# Minibinder design review: D,D-heptose 1,7-bisphosphate phosphatase

The target is D,D-heptose 1,7-bisphosphate phosphatase.

Target sequence: MNKRPAVFFDRDGVLNHDIGYLYRKEDFQWIDGAIQAIKYFNDHGYWVFVITNQSGVARDFYCEADVRTLHSWMNQELGRHNAHIDDFYYCPHHTEGKIEQYRADCTCRKPKPGMILKAIAEWPINLNKSFIVGDRKSDLEAAQAAGLSGFLFKGGNLYDFIKERLEHAAI

Starting binder sequence: MSDEEFKKLFEEALKEAGGDSLKALIALLLIDVEEAQSIKEHRDVIYFYADKADELVKEGRLSRKEQDEFDKVIFKTIEDYIKSQ

In silico complex, binder last:
Amino acid sequence: MNKRPAVFFDRDGVLNHDIGYLYRKEDFQWIDGAIQAIKYFNDHGYWVFVITNQSGVARDFYCEADVRTLHSWMNQELGRHNAHIDDFYYCPHHTEGKIEQYRADCTCRKPKPGMILKAIAEWPINLNKSFIVGDRKSDLEAAQAAGLSGFLFKGGNLYDFIKERLEHAAI
Amino acid sequence: MSDEEFKKLFEEALKEAGGDSLKALIALLLIDVEEAQSIKEHRDVIYFYADKADELVKEGRLSRKEQDEFDKVIFKTIEDYIKSQ
């Protein structure tokens, strides 16, 4: 299997507007340019992953099935645009969680790199040109811990943001 | 809001609430939600107060049952924000 570069997207605040503990498709809104960005990477030989902290599971706001259902729905929507996410990685844990099963100081919750490292173990990834796009410091810290570059998205059109950064990085 | 600033405001709200931690926490949440001027500020307030409820439970200053009631208020504020957009 030939190795391909990967882009790792945070979900909330990068691909979708972050309303707090989002789990229902009815409340989901794509950030402008998110679908275009995903399709761009699909068309340019990148693996596309989501890495997302979902402490709402540990807090009993929603369950893992809700998270997987939303992610499945996201790929259905992307499919209408001939785009897709190759895999979704989420962390359901929190040290202060209500649900004992998820009350843990785990290795996957960002800023720890566990979700990124799992993707690296499961997919033939060329790390040299791989990177993370997040909207929080913890995303960049997870990237650094995994030996990857990261870009901090602050809002606006995600596709425009990424294209600008790729042009500067090529120089 | 810093952790130090929260502690000061919480103690003041607690006095006004007659020692009722749940009532004090709800009052502070609703004030900060009303002052939020963007989706990012609103979500940051939501996450901040969820974390503070966790801390108060760990400290024995809020019960798990009271936290469940607070969580209903959190979701109500999210729903109200969505409807206002």

All structures and binding effects described here are computed predictions, not laboratory measurements.

## Helices 3 and 4 along the target's loops

The first candidate changes binder Arg64 to Trp and Phe75 to Val, both on helix 4. Arg64 sits near the like-charged target Arg103, while Phe75 rests against target Tyr21 and Phe61. Predicted affinity falls sharply, and the starting design remains the current lead. Trp64 lies against target Lys98, and Val75 reaches only Phe61. Valine may be too short for this aromatic surface, or tryptophan may suit its charged surroundings poorly; the effects cannot be separated.

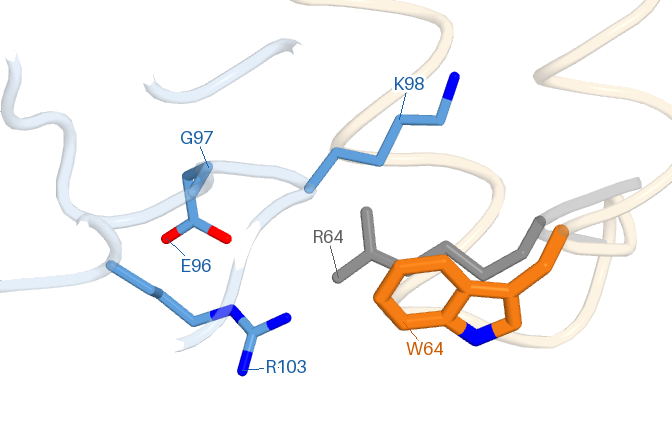
Binder Arg64 to Trp near target Lys98 and Arg103, with the old side chain gray, the new one orange and target residues blue. In every panel, a dashed line is a polar contact in that particular model; only those that persist from model to model count as bonds in the text.

Next come binder Asp68 to Ser and Ile78 to Lys. Asp68 forms a salt bridge with target Lys98, and Ile78 touches target Ile19. This candidate is a poorer predicted binder and is set aside. Ser68 hydrogen-bonds to Lys98, while Lys78 meets target Gly20 and the Tyr21 backbone. Other contacts come and go, with the bridge from binder Asp51 to target Arg59 among the losses. The new polar contacts may not repay the lost charge pairs and nonpolar contact.

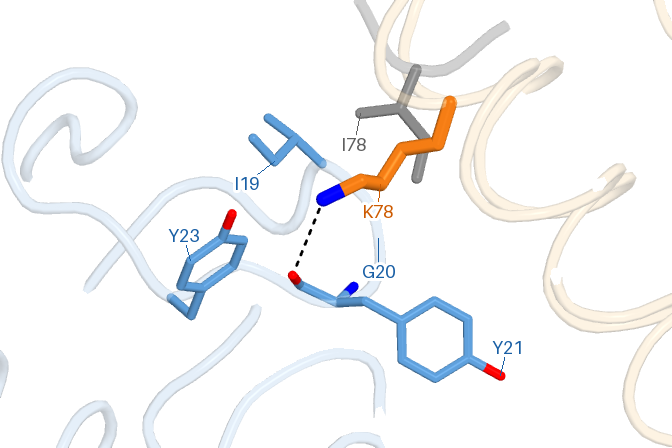
Binder Ile78 to Lys, with target Ile19, Gly20, Tyr21 and Tyr23.

On helix 3, binder Asp54 to Tyr replaces a residue that pairs with target Arg59 and touches Glu96. Predicted affinity falls steeply, so Asp54 stays. The ring spreads over target Arg59, His94, Glu96 and Gly97, but the salt bridge is gone, and binder Gln67 and Phe75 lose contact with target Lys98 and Tyr21, respectively. A compact acid probably serves better here than broad coverage.

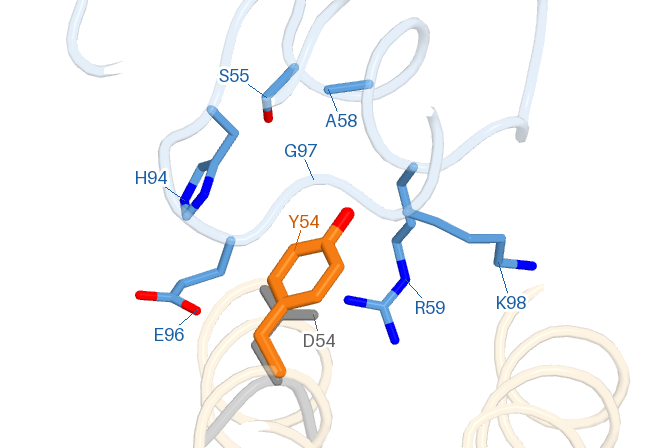
Binder Asp54 to Tyr among target Arg59, His94, Glu96 and Gly97.

Binder Ile82 to Val shortens a side chain near the end of helix 4 that contacts target Ile19 and Asp27. Predicted affinity is essentially unchanged, and the current lead stands. Valine keeps Ile19 but loses Asp27, suggesting that the latter contact is dispensable in this background.

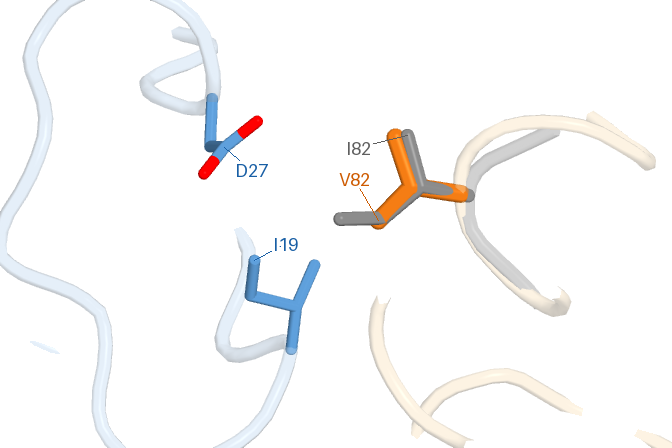
Binder Ile82 to Val beside target Ile19 and Asp27.

Binder Lys40 to Gln alters a helix 3 residue with no persistent target contact. The candidate is a comparable predicted binder and is not adopted. Glutamine finds no lasting partner either, which probably explains the lack of effect, although binder Asp44 gains a salt bridge with target Arg136.

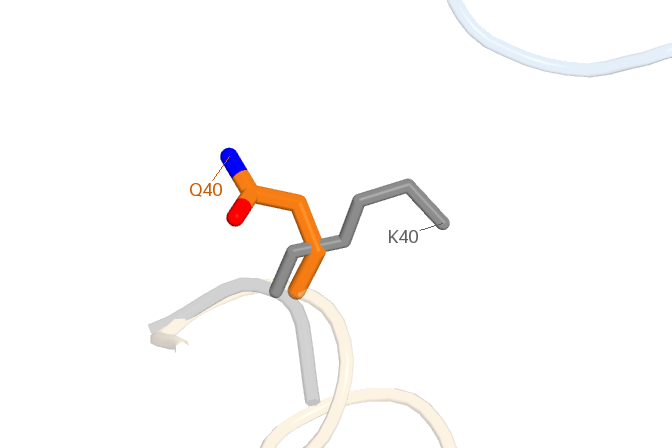
Binder Lys40 to Gln, with no target residue near enough to be drawn.

Binder Ile82 to Pro returns to the position facing target Ile19 and Asp27. The result is a much poorer predicted binder, and isoleucine is retained. Proline holds neither partner, and contacts shift as far away as binder Asp51, which loses target Arg59. Because proline lacks a backbone hydrogen-bond donor, it may distort the helix end and change how the binder sits.

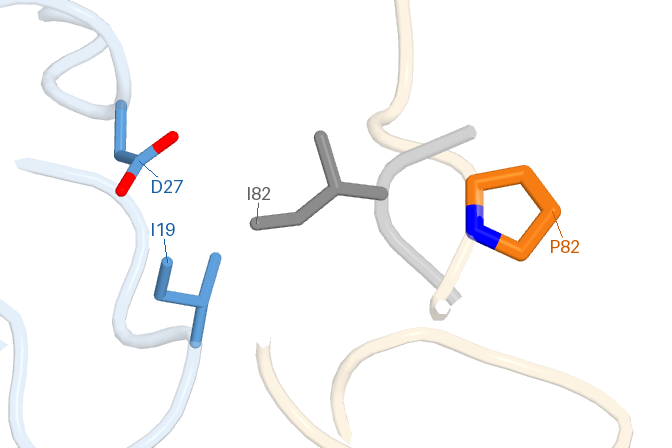
Binder Ile82 to Pro beside target Ile19 and Asp27.

## Charged side chains and the neighboring nonpolar contacts

One candidate combines binder Asp54 to Asn with Phe75 to Trp. Asp54 bridges to target Arg59, and Phe75 lies against target Tyr21 and Phe61. Predicted affinity falls far below that of the current lead, and neither mutation is kept. The binder cannot be placed reliably, so its new contacts are unknown. The lost charge and the bulkier ring are both plausible causes.

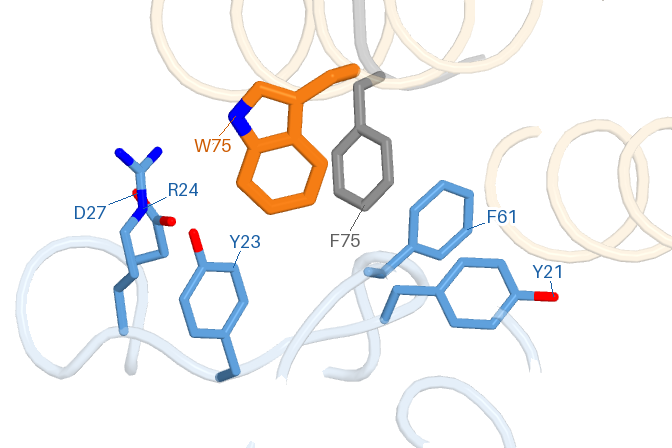
Binder Phe75 to Trp, with target Tyr21, Tyr23 and Phe61.

Binder Arg43 to Leu arrives together with Asp68 to Thr. Arg43, on helix 3, forms salt bridges with target Asp18 and Asp135 but lies close to the positive Arg136; binder Asp68 pairs with target Lys98. This is a far poorer predicted binder and is dropped. Its placement is too uncertain to assign contacts. Removing charge pairs from both helices at once may be responsible, but neither mutation can be blamed alone.

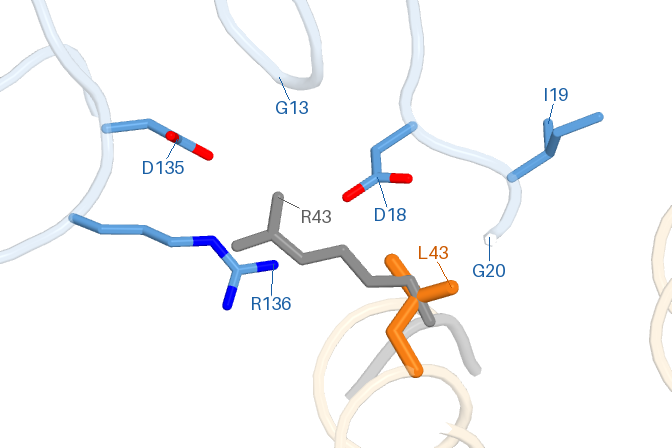
Binder Arg43 to Leu, with target Asp18, Asp135 and Arg136.

Binder Lys58 to Arg exchanges the helix 3 residue that pairs with target Glu96. Predicted affinity holds level, and lysine stays. Arginine makes the same salt bridge, so the two bases appear interchangeable here. Binder Gln67 loses contact with target Lys98 at no evident cost.

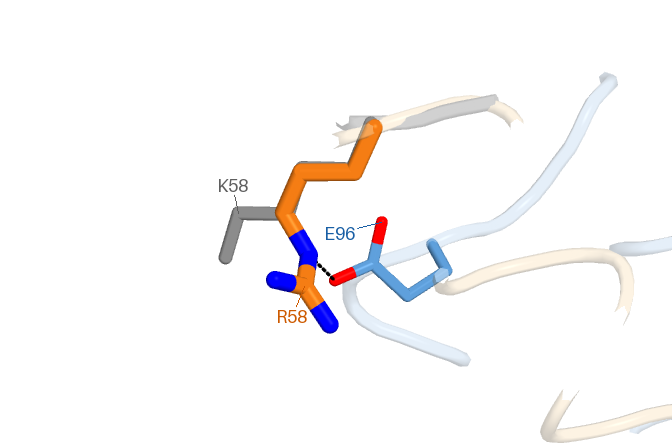
Binder Lys58 to Arg opposite target Glu96.

The following candidate carries binder Asp44 to Glu and Ile82 to His. Asp44, on helix 3, has no regular partner in the current lead, whereas Ile82 touches target Ile19 and Asp27. Predicted affinity falls heavily, and the pair is discarded. Glu44 bridges to target Arg136, but His82 keeps only Asp27, and binder Ile39, Gln67 and Phe75 also lose contacts. Losing the nonpolar contact with Ile19 may outweigh the new bridge, though a cost from Glu44 cannot be excluded.

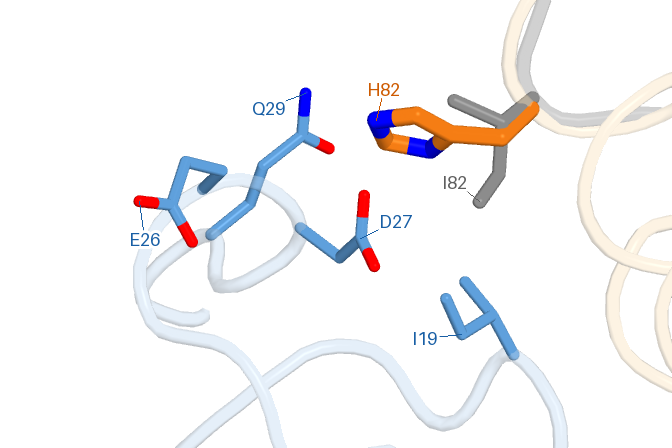
Binder Ile82 to His near target Ile19, Glu26, Asp27 and Gln29.

## Around target Asp18 and Ile19

Binder Ile39 to Thr and Arg43 to Ala shrink side chains a turn apart on helix 3. Ile39 rests on target His17 and Asp18, while Arg43 bridges to target Asp18 and Asp135 beside Arg136. Predicted affinity rises, and this candidate becomes the current lead.

Thr39 now touches target Ile19, and Ala43 fits against Asp18 and Ile19. Neighbors take over the charge pairing: binder Lys40 engages both the side chain and backbone of target Asp135, and binder Asp44 bridges to target Arg136. Smaller residues may let the helix settle differently while relieving repulsion from Arg136. The earlier Leu43 candidate also removed that repulsion, so side-chain size or the accompanying mutation probably matters too. The credit belongs to the pair.

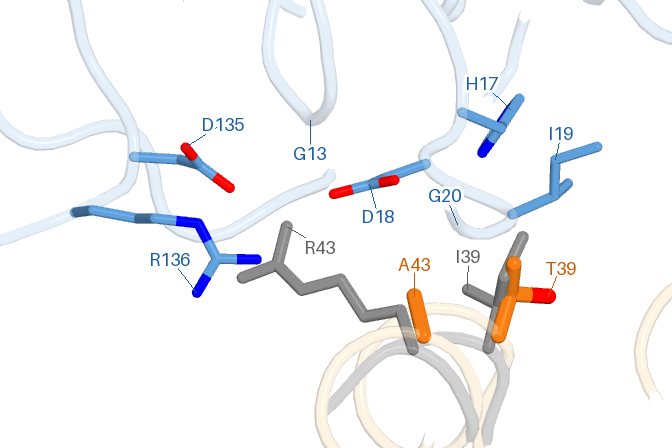
Binder Arg43 to Ala and Ile39 to Thr, with target His17, Asp18, Ile19, Asp135 and Arg136.

Binder Ile82 to Val is now tested on this new lead, where isoleucine still contacts target Ile19 and Asp27. Predicted affinity falls sharply, so Ile82 remains. No dependable bound arrangement emerges, and contacts cannot explain why a formerly neutral mutation is now costly. Perhaps the altered helix 3 leaves the binder more reliant on a full-sized side chain here.

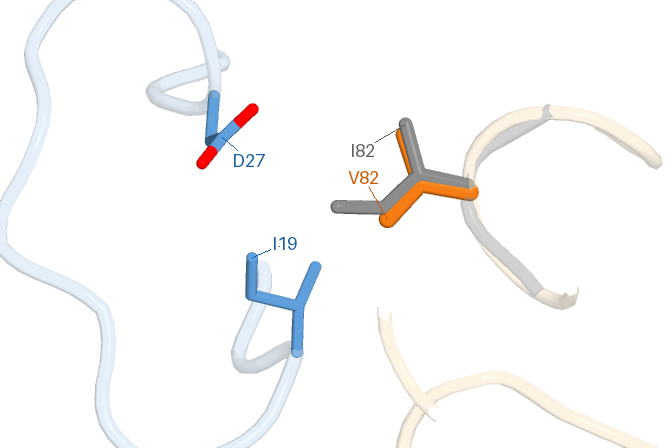
Binder Ile82 to Val, overlaid on the earlier design's pose, with target Ile19 and Asp27.

Binder Lys40 to Gln also recurs, this time replacing a lysine that forms a salt bridge and a backbone hydrogen bond with target Asp135. The candidate is a better predicted binder and takes over as the current lead. Gln40 lies against target Asp18 and hydrogen-bonds to it. The amide may suit an acid that binder Arg43 no longer occupies, which would explain why the same mutation does nothing in the starting design.

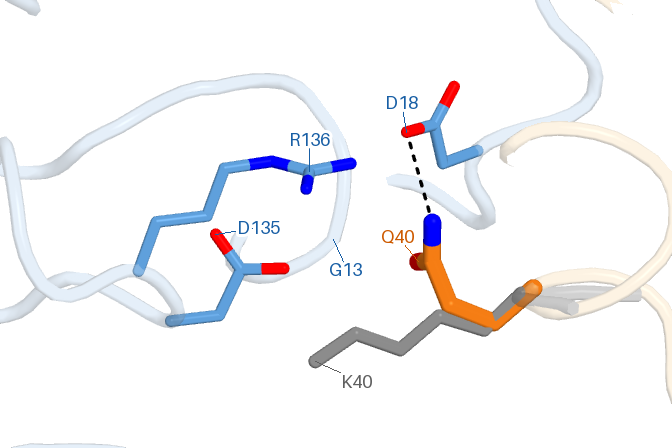
Binder Lys40 to Gln near target Gly13, Asp18, Asp135 and Arg136.

## The aromatic patch and its polar flanks

Binder Phe75 to Met replaces a ring that, in the current lead, contacts target Tyr21, Tyr23 and Phe61. Predicted affinity rises, and Met75 joins Thr39, Gln40 and Ala43 in the lead. Methionine touches only Phe61, as valine does in the first candidate, so the contacts alone do not explain the gain. A long, flexible side chain that favors helices may fit more comfortably than either a rigid ring or a short branched one.

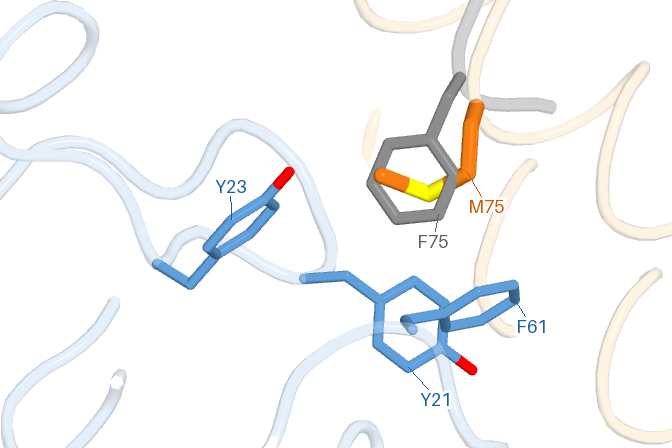
Binder Phe75 to Met, with target Tyr21, Tyr23 and Phe61.

Binder Gln40 to Leu exchanges the amide that hydrogen-bonds to target Asp18 for a hydrocarbon of similar size. This gives a poorer predicted binder, and Gln40 is kept. Leucine only grazes target Asp18 and Arg136. Although binder Asp44 no longer sits near the like-charged Asp18, the missing hydrogen bond probably matters more.

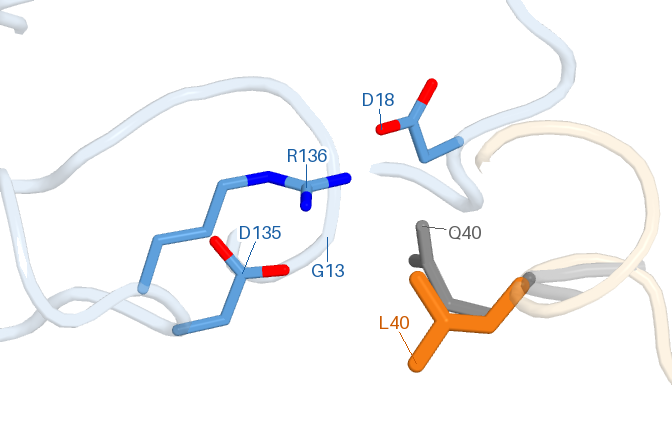
Binder Gln40 to Leu near target Gly13, Asp18, Asp135 and Arg136.

Binder Lys58 to Asn is paired with Ile78 to Leu. Lys58 bridges to target Glu96, and Ile78 now rests on target Gly20. Predicted affinity falls, leaving the current lead in place. Asn58 makes only marginal contact with Glu96, and binder Glu55 comes near that same acid. Leu78 touches target Gly20 and Tyr21, while binder Gln67 loses target Lys98. Repulsion between the acids or the changed shape at position 78 could account for the decline.

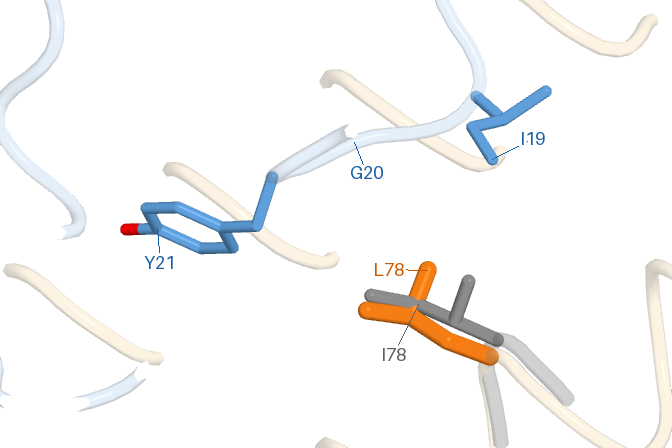
Binder Ile78 to Leu beside target Ile19, Gly20 and Tyr21.

Binder Lys58 to Ala changes the partner of target Glu96 on its own. Predicted affinity is about the same, and the lead keeps lysine. Alanine scarcely reaches Glu96, and binder Arg64 loses contact with target Lys98. The Glu96 bridge therefore seems to contribute little, which points to Leu78 or something specific to asparagine in the preceding candidate.

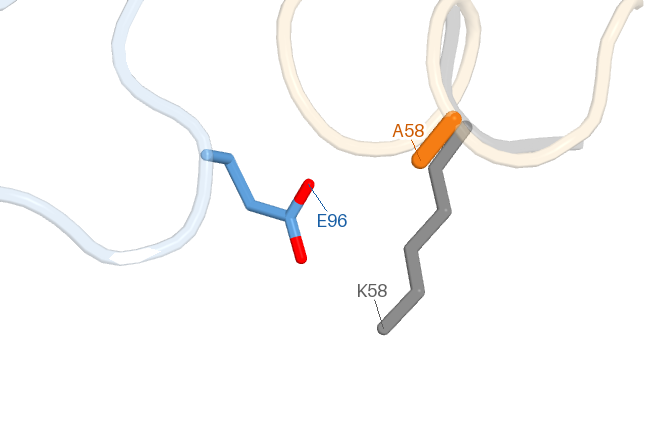
Binder Lys58 to Ala opposite target Glu96.

## The whole interface

The best design carries Ile39 to Thr, Lys40 to Gln, Arg43 to Ala and Phe75 to Met. It is a far better predicted binder than the starting design, and its interface is modelled with confidence.

Final binder sequence: MSDEEFKKLFEEALKEAGGDSLKALIALLLIDVEEAQSTQEHADVIYFYADKADELVKEGRLSRKEQDEFDKVIMKTIEDYIKSQ

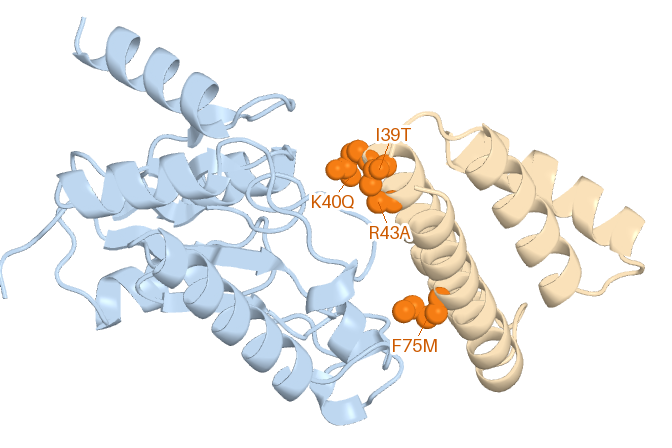
The final complex, with the target pale blue, the binder pale orange and side chains that differ from the start as orange spheres.

Near target Asp18 and Ile19, the predictions favor small residues at binder positions 39 and 43 together, followed by a neutral hydrogen-bonding side chain at 40. In that setting binder Asp44 pairs with target Arg136. Binder Ile46, Tyr47 and Ala50 cover target Tyr21, with Tyr47 also hydrogen-bonding to Asp18; these look central but are untested.

On helix 4, the predictions favor methionine at 75 against target Phe61, and isoleucine at 78 and 82 against target Gly20 and Ile19, respectively. They also favor keeping the acids that face the target's bases: binder Asp51 and Asp54 at Arg59, and binder Asp68 and Asp71 at Lys98. Of these, only Asp54 is tested alone. Binder position 58 is more tolerant, accepting arginine or alanine.

The predictions argue against tyrosine at binder position 54, leucine at 40, and proline at 82, as well as valine at 82 once positions 39 and 43 are small. Extra contacts do not reliably raise predicted affinity, and a mutation that is neutral in one background deserves another test after the interface changes.